The target is a plasmid stabilization protein from an unclassified Stenotrophomonas, with this sequence: MTVTWKPTALEDRHRLLEAALLLAIAKPDPHLFAAAVARDESFQAEGAGLDGVATFKRGPEPGSYVYTTQDGHFVLLYSRDSGQVEIERVYPARSNWKSTV

The starting design is a 76-residue minibinder: PYYYEKIEELFEVFIEYAETGDEELMEEFEELAEELLEEIEEASESDDEDSIEARMARRMVEKFIEFWESSVEEQS

Co-folded model of the target and the binder:
């Protein structure tokens, strides 16, 4: 089983990194950007583990599923199809992501 | 993640320059940024997943360079 990231999910990850860079510059505090990079690596690792999950929470649409990251701050929206997982979006857990899907 | 680690290096040089005013760090920042942009542009020419990351990293590097140039002008 393979896990892939849709361009939309890659753009979501990038926007989180970009926001962290701009905040780190404004403070300034380079640890804010370094932490965002480490978190993005966690997204990659946790997303890669989705193909091994036996139980999964249903998303807002048929065929859609939701994974909350281990730190509780983000949601991965993904689909599953015949041995393949495709991660579609990354949202902050405290956002109105359900209303935009 | 290679590009994001390079951005962290740029940030470390920027902070050191802001703390010391050492003009050699100013040159180091510009050299590292130019080298990173060249790597990004070369990677961006392919159609694979690595090119997508490179295109997205370019936007962050360009914003950082824009901020850098504003900061340098204020100190001159």
């Amino acid at each position: 089983m393979t896990v892939t990231w849709k361009p939309t999910a890659l753009e979501d990850r990038h926007r989180l990194l970009e926001a962290a860079l701009l905040l780190a510059i404004a403070k300034p505090d380079p640890h804010l950007f370094a932490a965002a990079v480490a978190r993005d690596e966690s997204f990659q690792a946790e997303g890669a583990g989705l193909d091994g999950v036996a139980t999964f929470k249903r998303g807002p649409e048929p065929g859609s599923y939701v994974y909350t990251t281990q730190d509780g701050h983000f949601v991965l929206l993904y689909s599953r199809d015949s041995g393949q997982v495709e991660i579609e979006r990354v949202y902050p857990a405290r956002s109105n992501w359900k209303s935009t899907v | 993640p290679y590009y994001y680690e390079k951005i962290e290096e740029l940030f470390e040089v920027f902070i050191e320059y802001a703390e010391t005013g050492d003009e050699e760090l100013m040159e180091e920042f510009e050299e590292l940024a130019e080298e990173l942009l060249e790597e990004i542009e070369e990677a961006s020419e392919s159609d694979d997943e690595d090119s997508i990351e490179a295109r997205m990293a370019r936007r962050m590097v360009e914003k950082f360079i824009e901020f850098w140039e504003s900061s340098v002008e204020e100190q001159s």

The site on the target is mostly helical. It includes nonpolar residues (Leu10, Leu17, Leu21, Ala24, Ile25, Phe33, Ala34 and Val37), polar and charged ones (Arg13, His14, Glu18 and Glu41), Trp5 on a strand, and a loop of Pro28, Asp29 and Pro30.

All structures and binding outcomes here are computed, not measured. Each round makes replacements in the best design so far, called the parent sequence.

The first round tries M56Q+M60T+F64V in the binder's third helix. The starting design has no reliable placement on the target, so the old residues have no contacts to report. Is there any binding penalty? None is predicted, and no bonus either, so the parent sequence stays. The variant cannot be placed either, which leaves us knowing little about these positions.

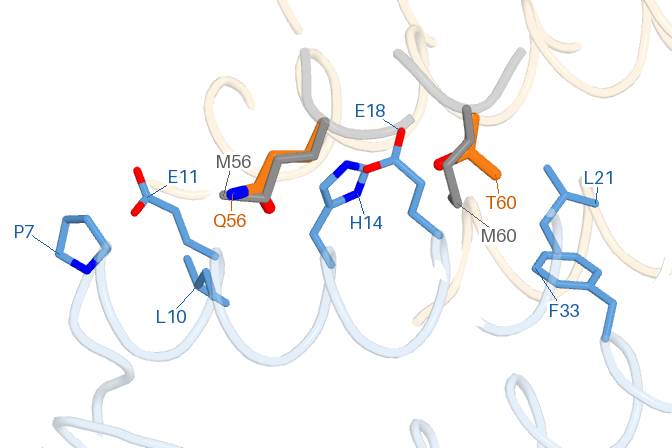
M60T and M56Q near target His14, Glu18 and Leu21, with old side chains in gray, new ones in orange and target residues in blue. Dashes in these pictures mark polar contacts in a single prediction; only those that persist from model to model count as bonds in the text.

Y4F+E5R+E53H changes two residues in the first helix and one in the third, again with no known contacts. Is this variant an improvement over the parent sequence? Yes, a large predicted improvement, and it becomes the new parent.

The binder now has a defined pose. Its Phe4 rests against target His14, Leu17 and Val37, its Arg5 touches target Val37 and forms a salt bridge with Glu41, and its His53 hydrogen-bonds to target His14. Dropping a hydroxyl beside nonpolar residues and reversing a charge beside a glutamate both plausibly help, but the credit cannot be divided.

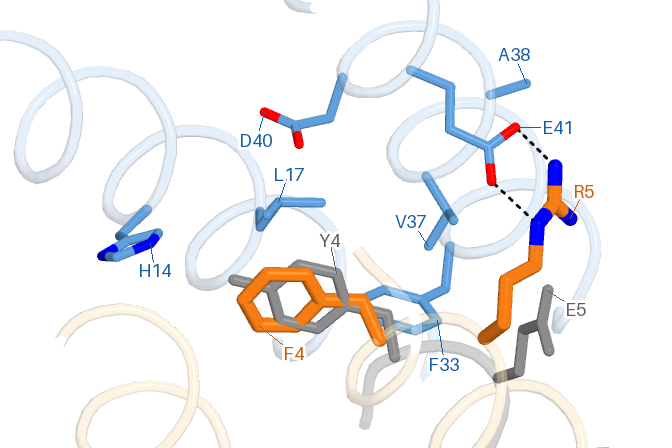
Y4F and E5R with target His14, Leu17, Val37 and Glu41.

Binder Ile7 and Glu8 both lie against target Phe33, and Glu8 also meets target Ala34. With I7G+E8D, is binding tightened or loosened? Greatly loosened, by the look of the prediction, and the pair is dropped. No dependable pose remains. Glycine removes a nonpolar side chain, and both new residues are poorer helix formers, so packing and helix stability may suffer together.

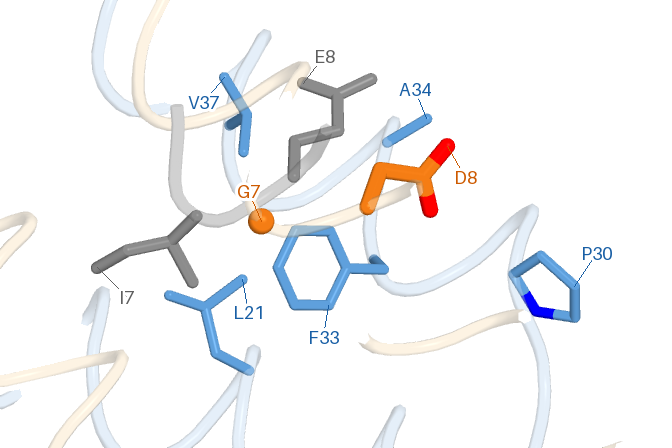
E8D and I7G with target Leu21, Phe33 and Ala34.

In the binder's third helix, Glu49 touches target Leu10 and Arg59 forms a salt bridge with target Glu18. Does E49R+R59Q make the binder stickier? No, it is predicted to be much less sticky, so the parent stands.

Arg49 only grazes target Val3 and Thr4, and Gln59 finds no steady partner. Binder Met56 gains contact with target Leu10 and Glu11, and binder Met60 with target Glu18. The lost salt bridge is a likely cost, though Arg49 may contribute.

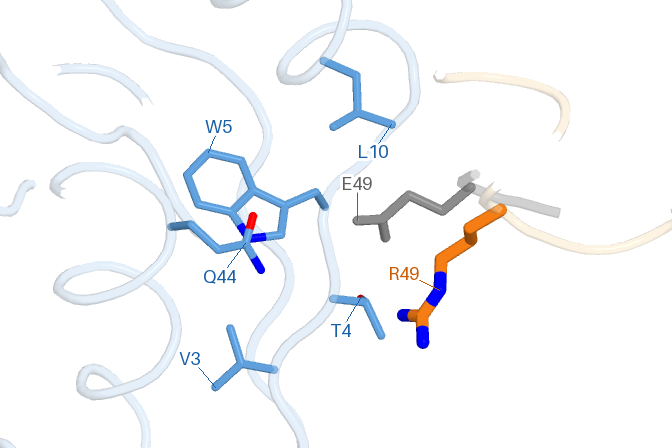
E49R with target Val3, Thr4 and Leu10.

Consider F11Y, at a binder phenylalanine that sits among target Leu21, Ala24, Ile25, Pro30 and Phe33. Does it raise, lower or preserve binding? It raises predicted binding and is carried forward.

Tyr11 hydrogen-bonds to the backbone of target Ala24 and Asp29, while lying against those residues, Ile25 and Pro30. Binder Ile7 and Phe64 also gain contact with target Leu21. The only chemical addition is a hydroxyl, which probably pays off because it finds backbone partners at the edge of a nonpolar patch.

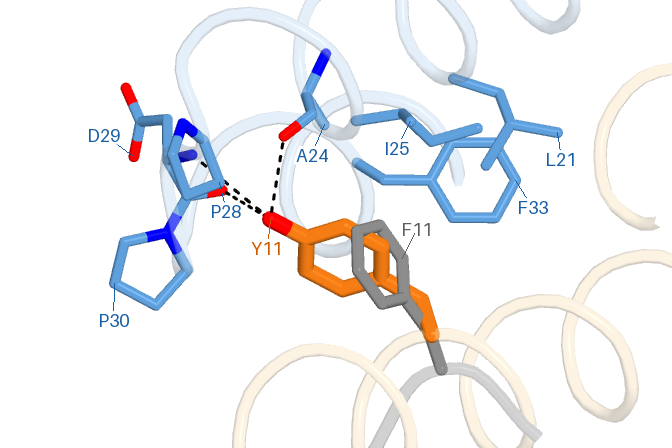
F11Y with target Ala24, Ile25, Asp29 and Pro30.

F4D+Y11M+M60V replaces that tyrosine, the Phe4 ring beside target Leu17 and Val37, and binder Met60, which covers target Leu17, Glu18, Leu21 and Phe33. How would it change the interaction? It would weaken it sharply, according to the model, and is discarded. The pose becomes uncertain. A charge on a nonpolar patch, a missing hydroxyl and a shorter side chain at position 60 are all possible causes.

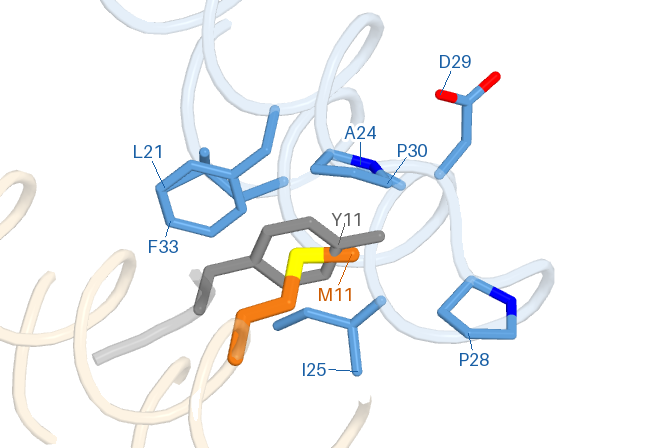
Y11M with target Ala24, Ile25 and Asp29.

Binder Glu8 contacts target Phe33 and Ala34, while Ile40, in the binder's second helix, has no lasting target contact. Is there any binding penalty from E8N+I40L? None; the prediction is a bonus, and both replacements join the parent sequence.

Asn8 keeps the same neighbors, Leu40 stays off the interface, and binder Arg5 loses its contact with target Val37. These contacts do not explain the gain.

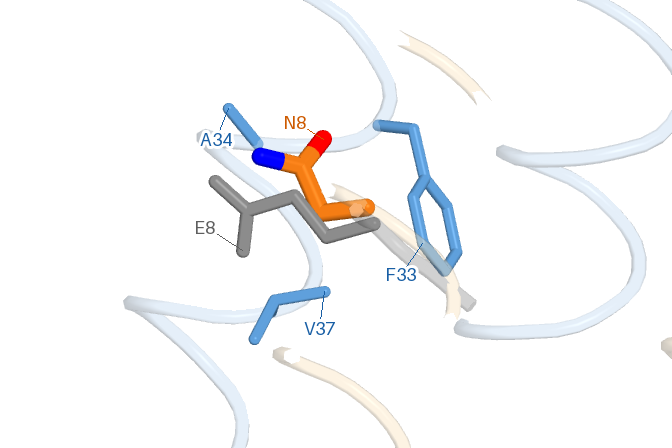
E8N with target Phe33, Ala34 and Val37.

Binder Pro1 brushes target Asp40 and Glu41, and binder Phe4 covers target His14, Leu17 and Val37. Is the P1L+F4I variant an improvement? No, it is a big step backward in predicted binding, and is not kept.

Leu1 makes no steady contact, while Ile4 touches the same residues as the ring did. Contacts shift elsewhere, with binder Asn8 losing target Ala34 and binder Met56 losing target Glu18. A branched side chain may fit less well than a flat ring, but the effect of Leu1 cannot be separated out.

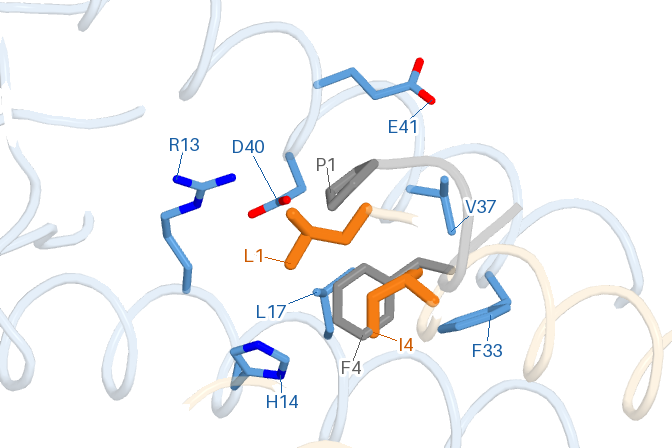
F4I and P1L with target His14, Leu17, Val37, Asp40 and Glu41.

Binder Ile15 leans on the target loop of Pro28, Asp29 and Pro30. With I15L, is binding tightened or loosened? Seemingly neither, in the model, so Ile15 stays. Leu15 reaches both prolines but not Asp29, suggesting that the loop accepts either shape of this nonpolar side chain.

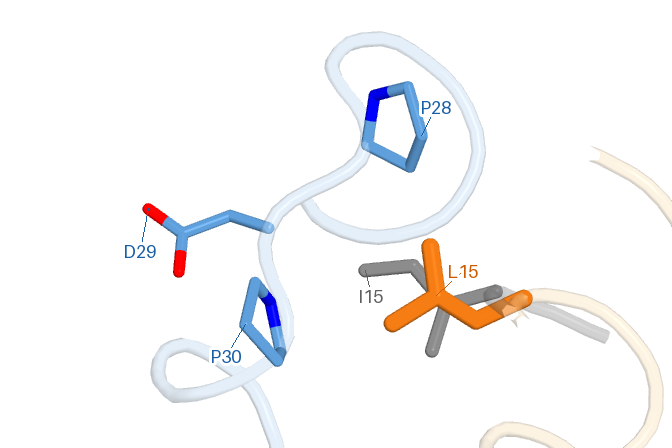
I15L with target Pro28, Asp29 and Pro30.

Binder Tyr11 hydrogen-bonds to the target backbone at Ala24 and Asp29, and both it and binder Phe67 touch target Ile25. Does Y11R+F67H make the binder stickier? No, the computed result is far less sticky, and the parent is unchanged. The variant has no trustworthy pose. Two more polar side chains probably make poor companions for target Ile25, and arginine may not reproduce the tyrosine's hydrogen bonds.

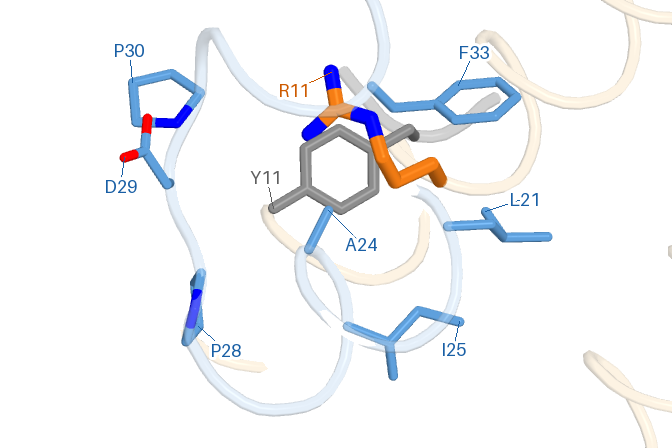
Y11R with target Ala24, Ile25 and Asp29.

Consider P1S+I15Y, which replaces the binder proline skimming target Asp40 and Glu41 and the isoleucine on the target loop. Does it raise, lower or preserve binding? It raises modelled binding, giving a new parent sequence.

Ser1 makes a backbone hydrogen bond to target Glu41, and Tyr15 lies along target Pro28, Asp29 and Pro30. Removing proline frees the backbone nitrogen from its ring, and aromatic side chains often stack well on prolines, so either replacement could be responsible.

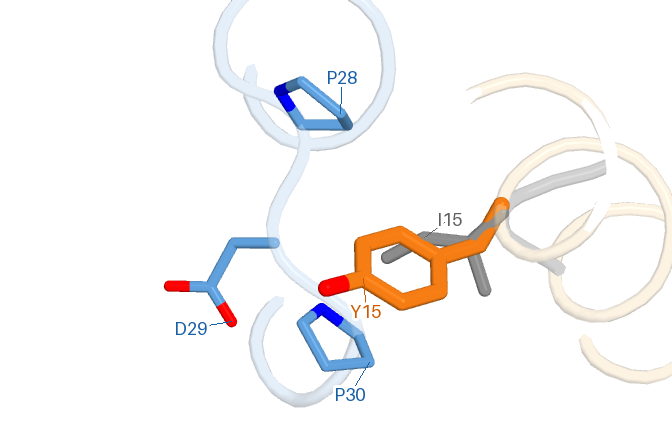
I15Y with target Pro28, Asp29 and Pro30.

Binder Met56 touches target His14 and Glu18, while binder Met60 spans target Leu17, Glu18, Leu21 and Phe33. How would M56F+M60L change the interaction? It is predicted to make little difference, and the methionines stay.

Phe56 keeps both partners, whereas Leu60 reaches only target Glu18 and Leu21. These positions appear to tolerate other sizable nonpolar residues, although opposing effects could be cancelling.

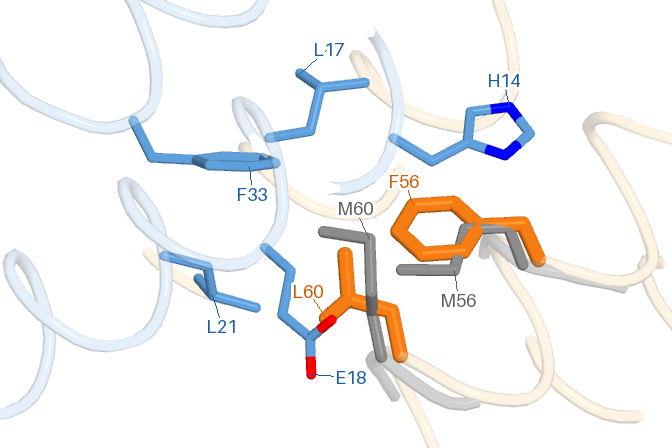
M60L and M56F with target His14, Leu17, Glu18, Leu21 and Phe33.

Binder Phe4 still sits on target His14, Leu17 and Val37, and binder Ile52 meets target Leu10. Is there any binding penalty from F4L+I52Q? Yes, a predicted penalty, so neither is kept.

Leu4 holds target Leu17 and Val37 but trades His14 for Asp40, and Gln52 still reaches target Leu10. This again fits a preference for phenylalanine at position 4, without isolating it.

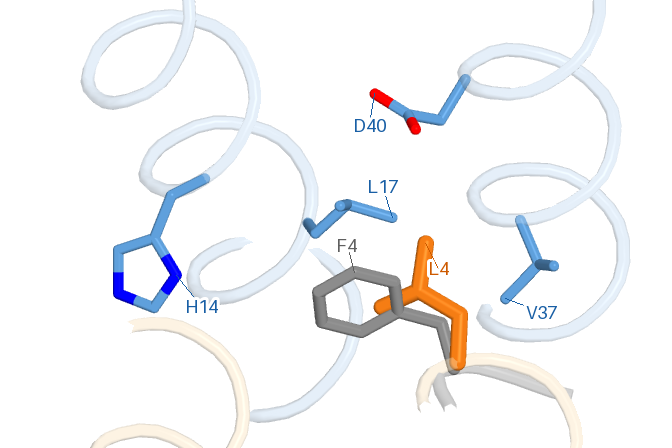
F4L with target His14, Leu17, Val37 and Asp40.

On the binder, Arg5 pairs with target Glu41, Glu49 makes glancing contact with target Trp5, and Phe64 rests on target Leu21 and Ile25. Does R5A+E49M+F64Q improve on the parent sequence? No, the model puts it a long step backward, and it is set aside. The binder can no longer be placed reliably, perhaps because it gives up a salt bridge and a nonpolar ring at once.

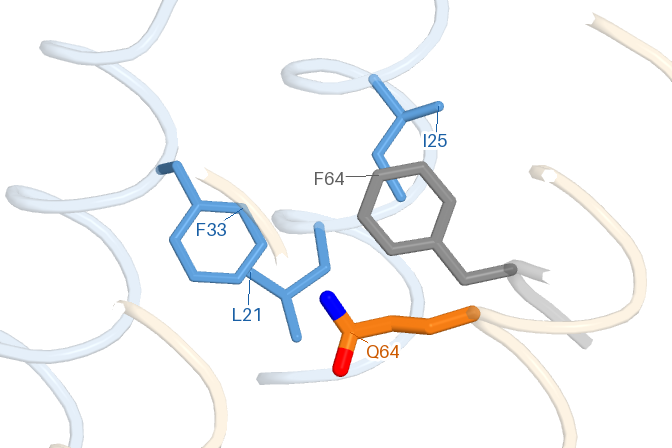
F64Q with target Leu21, Ile25 and Phe33.

Binder Phe14 lies against target Ile25. With F14R, is binding tightened or loosened? Much loosened, going by the prediction, so Phe14 remains.

Arg14 hardly reaches Ile25. Binder Tyr15 also loses target Asp29, and binder Phe64 loses target Leu21. This lone replacement shows that a residue with one partner can matter a great deal, probably because its ring both covers nonpolar surface and supports its neighbors.

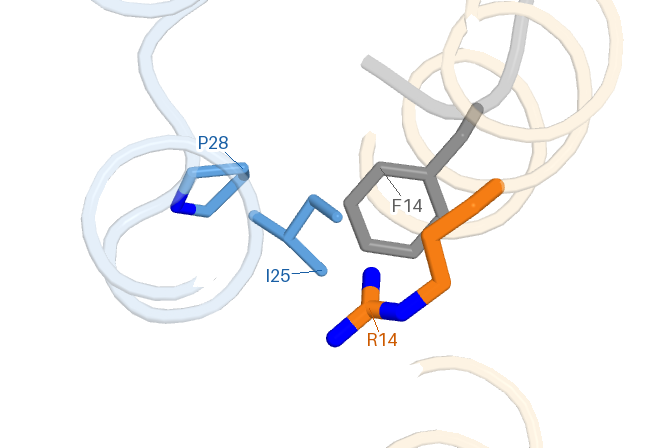
F14R with target Ile25 and Pro28.

Binder Ile7 touches target Leu21 and Phe33, binder Tyr11 bonds to the target backbone, and binder Phe64 covers target Leu21 and Ile25. Does I7V+Y11F+F64I make the design stickier? No, it is expected to be less sticky, and the parent holds.

Val7 keeps only target Phe33, and Ile64 only target Leu21. Phe11 stays on the patch but makes no hydrogen bonds, and binder Lys63 loses its salt bridge to target Glu18. The earlier F11Y result suggests that the missing hydroxyl is part of the cost.

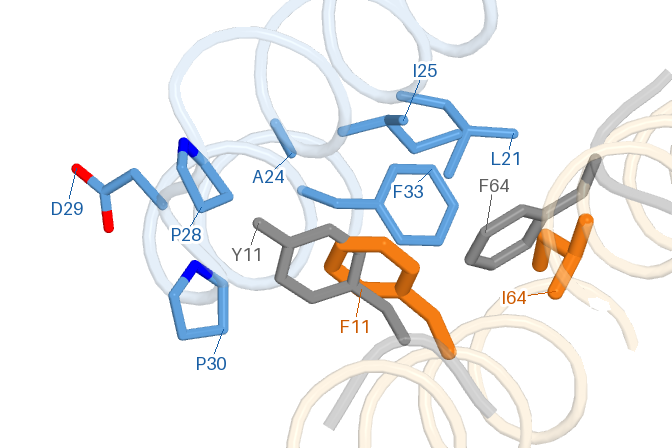
Y11F and F64I with target Leu21, Ala24, Ile25 and Asp29.

Consider F4N+R5E, which replaces the binder's ring on target His14, Leu17 and Val37 and its salt-bridge partner for target Glu41. Does it raise, lower or preserve binding? It lowers predicted binding steeply and is rejected.

Asn4 touches only target Val37, Glu5 has no stable contact, and binder His53 loses its hydrogen bond to target His14. Reduced packing and repulsion from target Glu41 are both likely contributors.

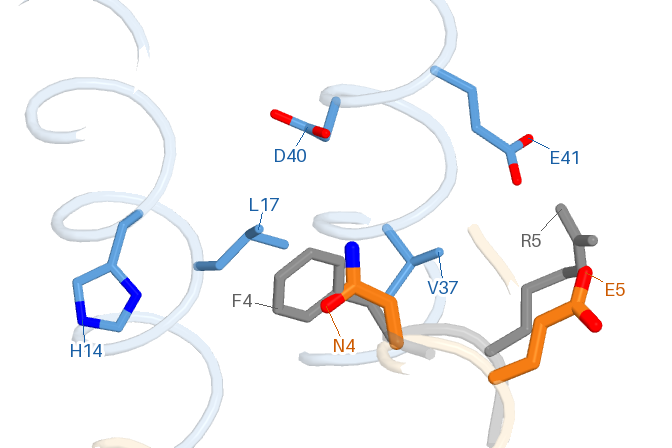
F4N and R5E with target His14, Leu17, Val37 and Glu41.

The best design overall carries P1S+Y4F+E5R+E8N+F11Y+I15Y+I40L+E53H. It has a confidently modelled interface and is predicted to bind far better than the starting design.

Its sequence is: SYYFRKINELYEVFYEYAETGDEELMEEFEELAEELLEELEEASESDDEDSIHARMARRMVEKFIEFWESSVEEQS

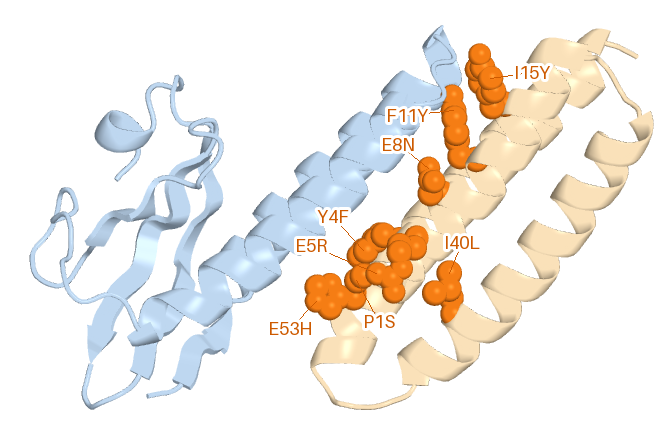
The final complex, with the target in pale blue, the binder in pale orange and side chains that differ from the start as orange spheres.

For this target, the predictions favor a binder whose first and third helices cover the nonpolar surface with large side chains. That means binder Phe4 on target Leu17 and Val37, binder Ile7 and Met60 on target Leu21 and Phe33, and binder Phe14, Phe64 and Phe67 around target Ile25. The cleanest evidence supports Phe14, along with Tyr11, whose hydroxyl reaches the target backbone at Ala24 and Asp29. Binder positions 15, 56 and 60 seem more flexible among bulky nonpolar or aromatic residues.

Around that core, the favored design places Ser1 and Arg5 at target Glu41, His53 at target His14, and Arg59 and Lys63 at target Glu18. Although most replacements are tested in groups, the predictions argue against swapping the core rings for charged or small polar residues, using aliphatic residues at position 4, shrinking Ile7, removing the Tyr11 hydroxyl, or giving up the positive charges that face the target's glutamates.